Researcher: The target is the prophage LambdaBa04 DNA-binding protein: MNDRLNPRQASRFAFLLKQKRKERKLSQEKLAAKLGYSRYLIAQWEKEESVPNIYNVEDICTYFAFPADIILGSRA

The starting nanobody is: EVQLVESGGGLVQPGGSLTLSCAASGFTISNRIMAWYRQAPGKKRELVAGISPLGAKRYMDSVKGRFTISRDNAKNSVYLQMNSLRAEDTAVYYCAALRPGGDPSGDDLAYWGQGTLVTVSS

Folding the sequences together gives this model.
């Protein structure tokens, strides 16, 4: 049940998180408040200093309305 | 004072249903992954289900399609709907809150309750 991202997935997550946050003109603090995560954790993910888990990815994908397979790699 | 209080356990026949509730006090669940664990006598504790702050859900394979975890942040509560119950679901069920950034599979628990007993028997 515990599925932390591998390095490639974590890098895609960090890139997309930052891109989507900036598209909506959200600070890390504002995004954290909307998601219910700490601002510190958002910052760590964007710097690739913390590895997100699948719960984190799904929450981000839900908030920004894009499919998780962009980050995880599609599995047909 | 921090508390998680489980309720809703009981005796039920195979194929029956129960809804477990978990009420939190002394902290807010809204920014935490919450989870249900269970432990049967003589067996290791196992992760049953987890739910993220925004509602991403994961289940152990044997309960997928039968159990549903949910949360109500306004009521500071988490629920486990258990349908199509089987004898092997008999256990004490525990609600737990994960540490920030924690992982349910890694036992990164901040708080946990005393448990509620579920018995599935003919």
């Amino acid at each position: 049940m515990n599925d932390r991202l591998n390095p490639r997935q974590a890098s895609r997550f960090a890139f997309l998180l930052k891109q989507k946050r900036k598209e909506r003109k959200l600070s890390q603090e504002k995004l954290a408040a909307k998601l219910g995560y700490s601002r510190y954790l958002i910052a760590q993910w964007e710097k690739e200093e913390s590895v997100p888990n699948i719960y984190n990815v799904e929450d981000i994908c839900t908030y920004f309305a894009f499919p998780a397979d962009i980050i995880l790699g599609s599995r047909a | 004072e921090v508390q998680l209080v489980e309720s809703g356990g009981g005796l039920v026949q195979p194929g029956g249903s129960l809804t477990l509730s978990c009420a939190a006090s002394g902290f807010t669940i809204s920014n935490r992954i919450m989870a249900w664990y269970r432990q049967a006598p003589g067996k290791k504790r196992e992760l049953v289900a987890g739910i993220s702050p925004l509602g991403a859900k994961r289940y152990m394979d044997s309960v997928k399609g039968r159990f549903t975890i949910s949360r109500d942040n306004a009521k500071n509560s988490v629920y486990l709907q258990m349908n199509s119950l089987r004898a092997e679901d008999t256990a004490v069920y525990y609600c737990a809150a994960l540490r920030p950034g924690g992982d349910p599979s890694g036992d990164d628990l901040a708080y946990w309750g005393q448990g509620t007993l579920v018995t599935v028997s003919s």

Modeller: All structures and binding changes here are computed predictions, not laboratory measurements.

Researcher: Numbering each chain sequentially, the first step changes the binder's Tyr59 to Ser, in CDR2. What happens?

Modeller: The starting design has no reliable pose, so Tyr59's contacts are unknown. The variant ranks about level and is equally hard to place. The start remains the parent, the design that edits are made on.

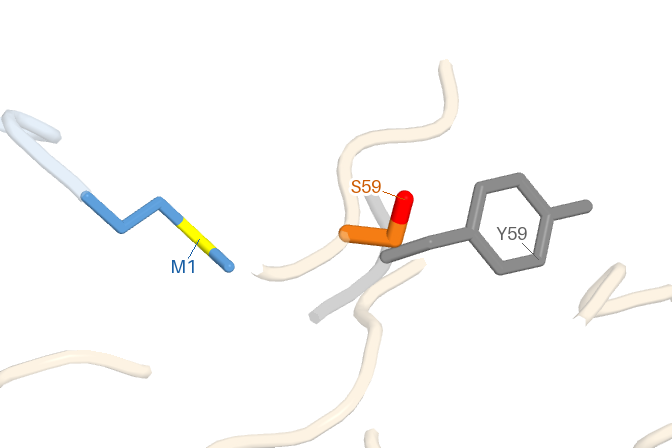
Tyr59 to Ser, with the old side chain gray, the new one orange and target Met1 blue. Throughout, dashed lines are the polar contacts of just the one model drawn; the description keeps to bonds found in a majority of the models.

Researcher: What about Asn31 to Thr, in CDR1?

Modeller: Asn31 has no assignable contacts either. Predicted binding is essentially unchanged and the pose stays uncertain, so Asn remains.

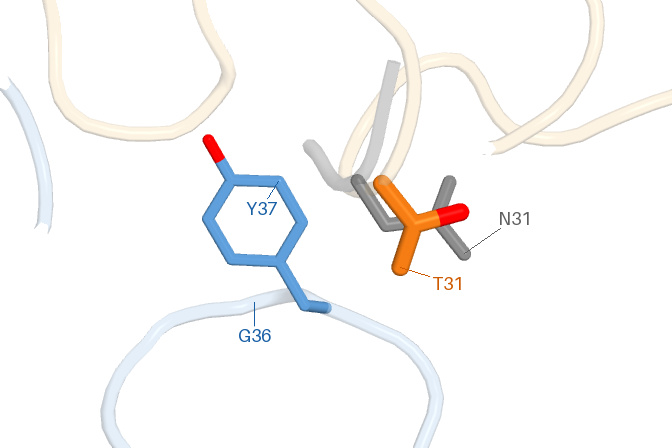
Asn31 to Thr, with target Gly36 and Tyr37.

Researcher: And Ser105 to Val, in CDR3?

Modeller: Again the old contacts are unknown. The variant scores alongside the parent, still without a dependable pose, and is not kept.

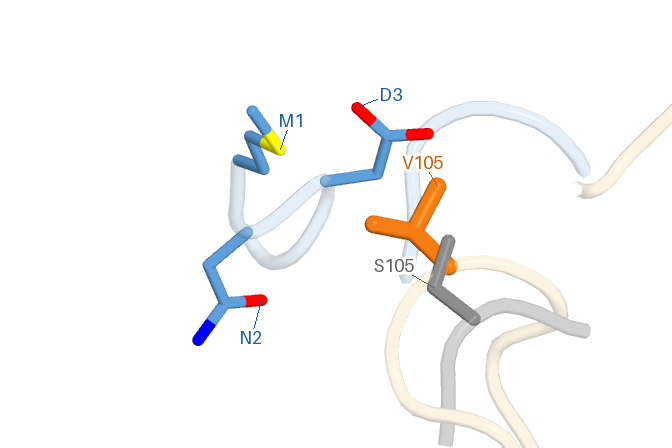
Ser105 to Val, with target Met1, Asn2 and Asp3.

Researcher: How does Asp103 to Ser, in the same loop, fare?

Modeller: Asp103 cannot be placed against the target. The variant ranks higher and becomes the parent. A clear pose emerges, with Ser103 hydrogen bonding to target Asp3 and resting against target Arg4. A small neutral hydroxyl probably suits a spot where Asp3 would repel another carboxylate.

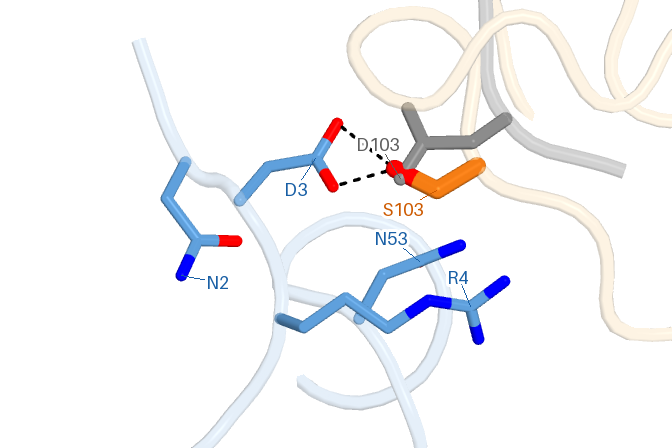
Asp103 to Ser, with target Asp3, Arg4 and Asn53.

Researcher: What comes of Pro53 to Gly with Leu54 to Phe, both in CDR2?

Modeller: Pro53 touches target Tyr37. Leu54 lies against target Leu35 and Asp59, and its backbone hydrogen bonds to that Asp. The pair is predicted to impair binding and is dropped. The pose becomes uncertain, perhaps because Gly loosens the loop or Phe fits poorly.

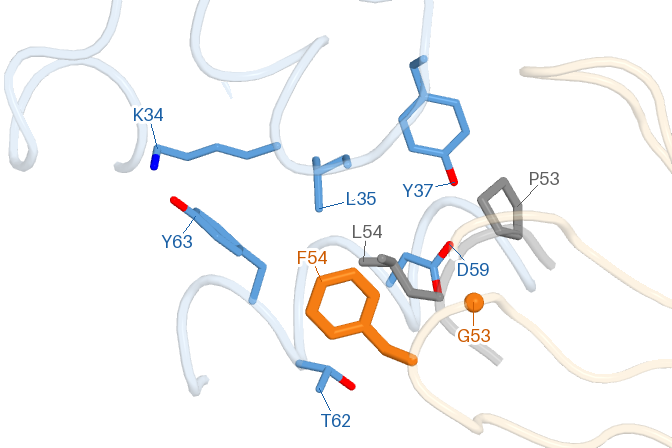
Pro53 to Gly and Leu54 to Phe, with target Leu35, Tyr37 and Asp59.

Researcher: And Ser52 to Tyr, next door?

Modeller: Ser52 sits against target Tyr55 and hydrogen bonds to target Asp59. The variant scores far below the parent, with no trustworthy pose. The ring is likely too large for this space and would carry the hydroxyl away from its partner.

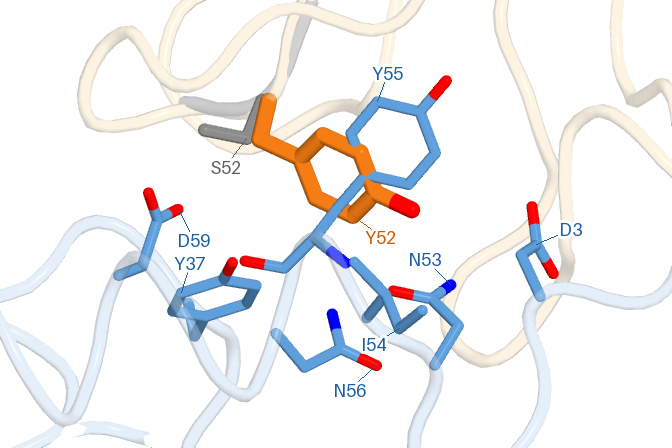
Ser52 to Tyr, laid onto the parent's pose, with target Tyr55 and Asp59.

Researcher: What does Asn31 to Leu do?

Modeller: Asn31 now touches target Gly36. The Leu variant is expected to be a weaker binder, so Asn stays. It cannot be placed reliably, which leaves a preference for a polar side chain only a guess.

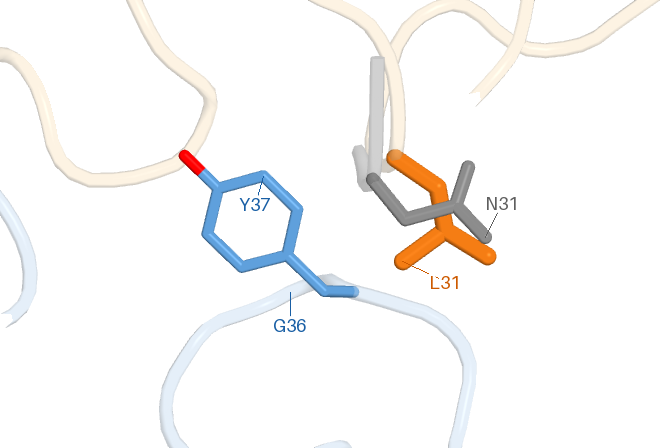
Asn31 to Leu, with target Gly36 and Tyr37.

Researcher: Suppose Asn31 to Phe comes with Arg58 to Val, in CDR2?

Modeller: Asn31 meets target Gly36, while Arg58 lies along target Ile54 and Tyr55 and forms a salt bridge with target Glu58. This step ranks far lower and loses the defined pose. Val lacks Arg's reach and charge, but Phe could also be responsible.

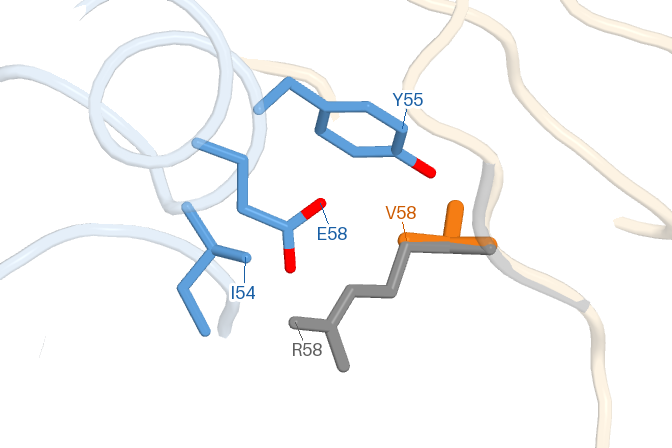
Arg58 to Val, laid onto the parent's pose, with target Ile54, Tyr55 and Glu58.

Researcher: What about Pro53 to Thr?

Modeller: Pro53 rests on target Tyr37. The variant ranks about the same, so Pro stays. Thr hydrogen bonds to the backbone of target Leu35, and to target Asp59 through both side chain and backbone. However, binder Arg58 loses its salt bridge to target Glu58, which may offset those gains.

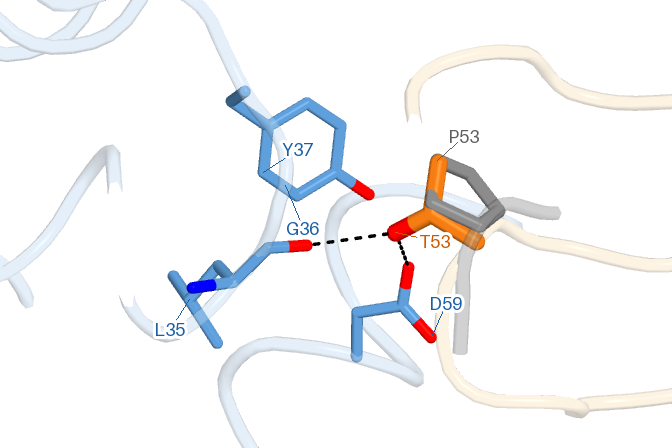
Pro53 to Thr, with target Leu35, Tyr37 and Asp59.

Researcher: How do Leu98 to Val and Gly106 to Glu, both in CDR3, fare together?

Modeller: Neither old residue touches the target consistently. The pair is predicted to boost binding, and both edits enter the parent. Val98 still makes no lasting contact, whereas Glu106 leans on target Arg4 and forms a salt bridge with it, despite the like charge of target Asp3 nearby. That bridge is a plausible reason, though neither edit is tested alone.

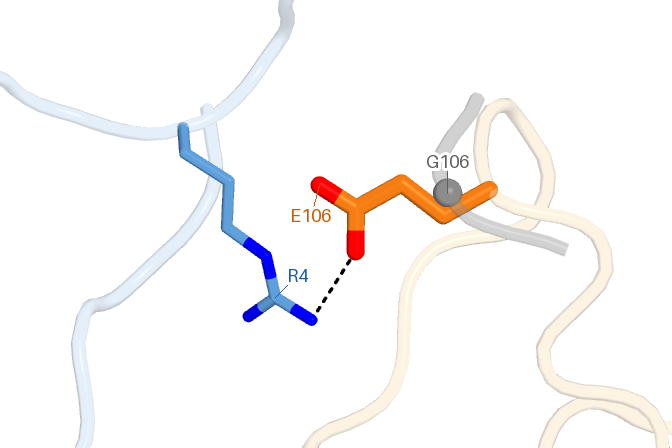
Gly106 to Glu, with target Arg4.

Researcher: And Asn31 to His with Ser103 to Trp?

Modeller: Asn31 contacts target Gly36, and Ser103 hydrogen bonds to target Asp3. Together the edits are predicted to diminish binding sharply, and no clear pose remains. Trading the hydroxyl for a bulky ring may disrupt the CDR3 fit, although His may contribute.

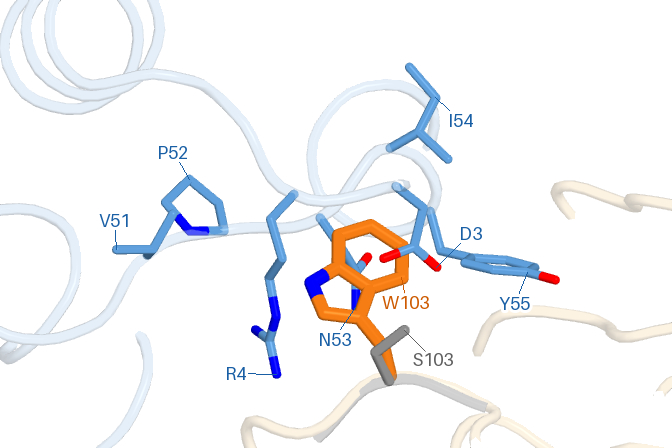
Ser103 to Trp, laid onto the parent's pose, with target Asp3, Arg4 and Asn53.

Researcher: What follows from Asn31 to Gln with Arg58 to Trp?

Modeller: Asn31 still meets target Gly36. Arg58 lies against target Ile54 and Tyr55, without the salt bridge in this parent. The variant is expected to be a much weaker binder, and its placement is unresolved. A rigid ring may not follow that surface as Arg does, but Gln's share is unknown.

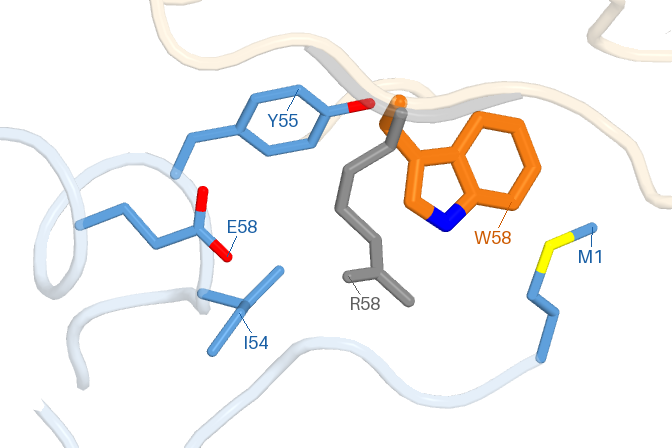
Arg58 to Trp, laid onto the parent's pose, with target Ile54, Tyr55 and Glu58.

Researcher: What about Leu54 to His?

Modeller: Leu54 touches target Leu35 and Asp59, with a backbone hydrogen bond to the latter. His scores below the parent and is dropped. It keeps those contacts, while binder Ser105 loses a hydrogen bond to the backbone of target Met1. A polar ring may suit Leu35 less well, but the local contacts don't explain the drop.

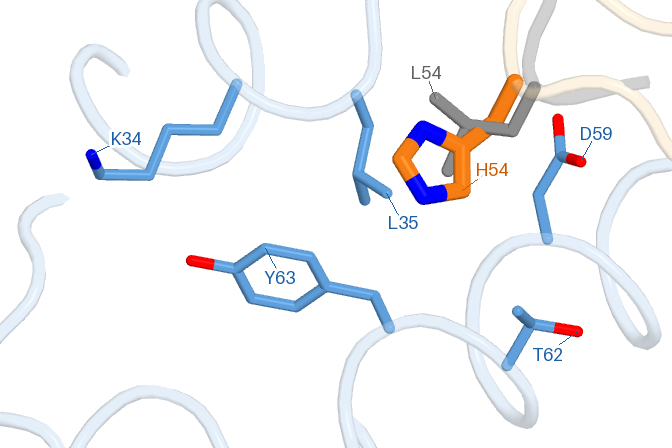
Leu54 to His, with target Leu35, Asp59 and Tyr63.

Researcher: And Pro53 to Ile?

Modeller: Pro53 sits against target Tyr37. The edit is predicted to improve binding and is carried forward. Ile keeps that contact and adds a backbone hydrogen bond to target Asp59, which proline, lacking an amide hydrogen, cannot donate. Thr gains such a bond without ranking higher, so combining it with hydrophobic packing may be what matters.

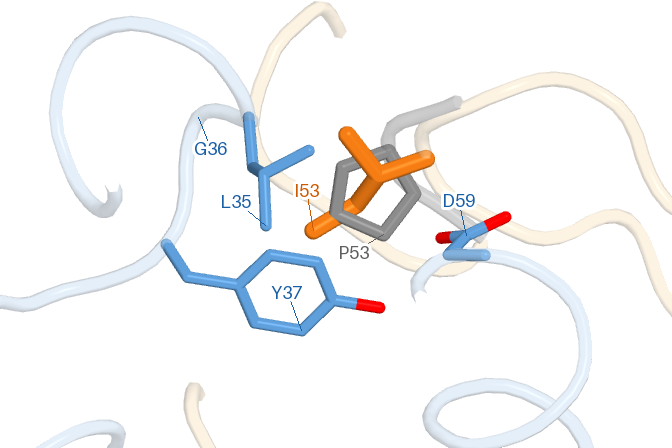
Pro53 to Ile, with target Tyr37 and Asp59.

Researcher: What happens with Asn31 to Glu plus Ser52 to Trp?

Modeller: Asn31 touches target Gly36, and Ser52 contacts target Tyr55 and hydrogen bonds to target Asp59. The variant ranks far lower and has no settled pose. Crowding at position 52 would agree with the Tyr result, though Glu's effect cannot be separated.

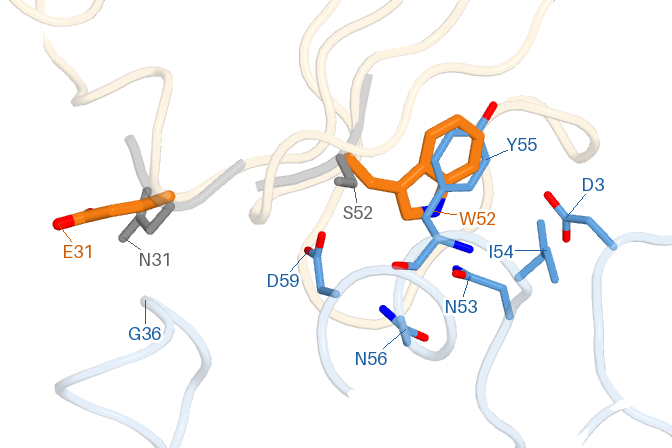
Asn31 to Glu and Ser52 to Trp, laid onto the parent's pose, with target Gly36, Tyr55 and Asp59.

Researcher: How does Asn31 to Leu fare on the current parent?

Modeller: Asn31 is still against target Gly36. The edit is again predicted to impair binding. This time the pose holds and Leu touches the same glycine, so the contacts offer no explanation.

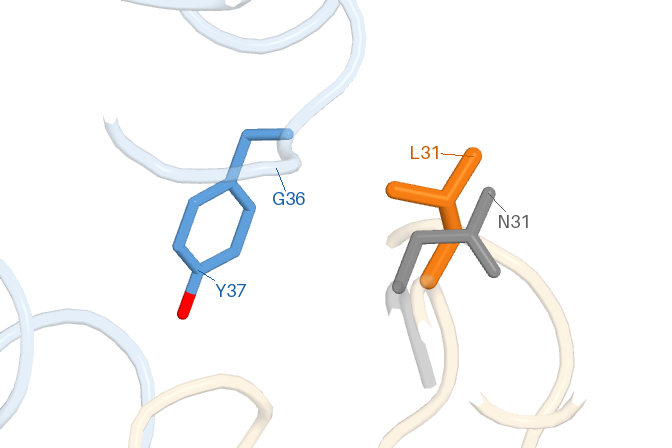
Asn31 to Leu, with target Gly36 and Tyr37.

Researcher: And Leu54 to His together with Ser103 to Val?

Modeller: Leu54 rests on target Asp59 and bonds to it through the backbone, while Ser103 hydrogen bonds to target Asp3. The pair scores far below the parent and cannot be placed with confidence. His alone ranks lower on an earlier parent, and losing the Ser hydroxyl probably adds to the cost.

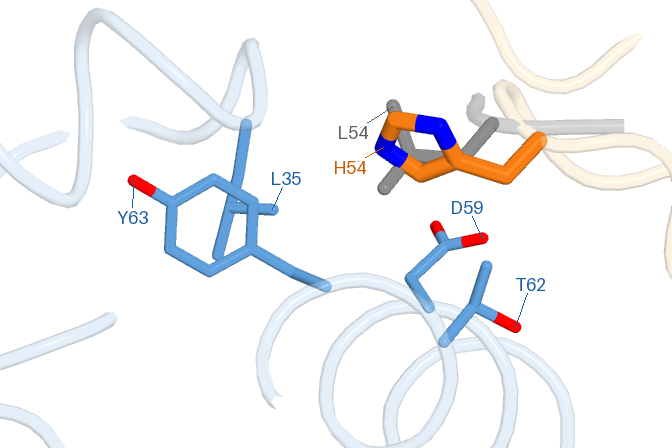
Leu54 to His, with target Leu35 and Asp59.

Researcher: What about Ser105 to Asp with Glu106 to Phe?

Modeller: Ser105 hydrogen bonds to target Asp3, and Glu106, close to that Asp, forms its salt bridge with target Arg4. The variant is expected to be a weaker binder and is not kept. Asp105 presses a negative charge against Asp3, while Phe106 touches Arg4 without the bridge. Either change could account for the loss.

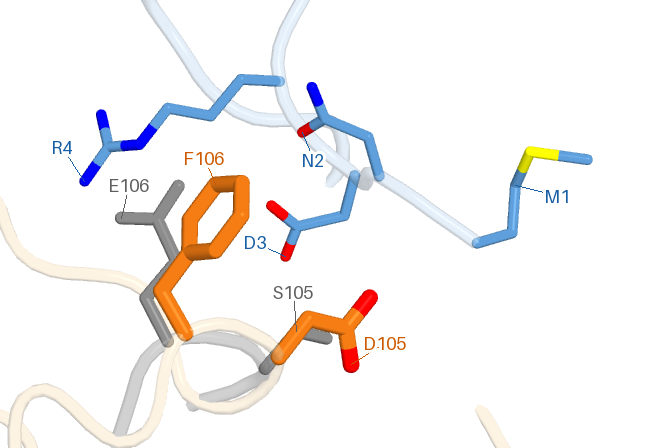
Ser105 to Asp and Glu106 to Phe, with target Asp3 and Arg4.

Researcher: Which design is best overall?

Modeller: The one carrying Pro53 to Ile, Leu98 to Val, Asp103 to Ser and Gly106 to Glu. It ranks far higher than the start and has a confidently predicted interface.

Its sequence is: EVQLVESGGGLVQPGGSLTLSCAASGFTISNRIMAWYRQAPGKKRELVAGISILGAKRYMDSVKGRFTISRDNAKNSVYLQMNSLRAEDTAVYYCAAVRPGGSPSEDDLAYWGQGTLVTVSS

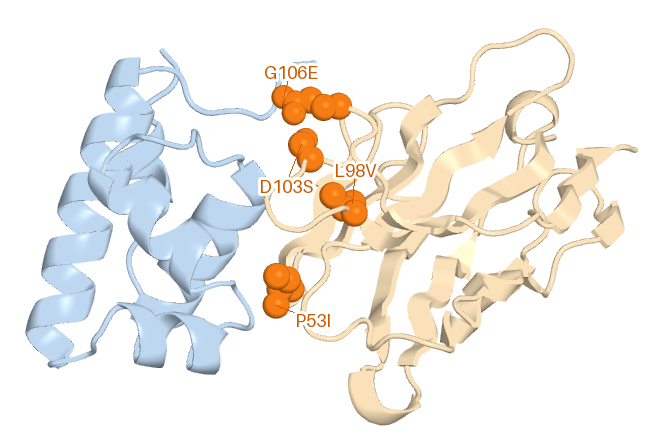
The whole final complex, with the target pale blue, the binder pale orange and side chains that differ from the start as orange spheres.

Researcher: What does this target want from a binder?

Modeller: The predictions favor two main contact regions. In CDR2, a small Ser52 and the backbones of positions 53 and 54 hydrogen bond to target Asp59. Aliphatic side chains suit both, with Ile53 against target Tyr37 and Leu at 54. Binder Ile33, Ser52, the long Arg58 and CDR3's Pro104 gather around target Tyr55.

In CDR3, they favor small neutral hydrogen bond donors at 103 and 105 for target Asp3, and acidic side chains at 106 and 108 for target Arg4. The backbones of binder Gly101 and Gly102 bond to target Arg4 and Asn53, respectively.

The predictions disfavor a bulky ring at binder position 52, Asp at 103, His at 54 and Leu in place of Asn31. Replacing Arg58 or Glu106, or putting hydrophobic residues at 103 or an acid at 105, also looks unfavorable, though that evidence comes only from paired edits.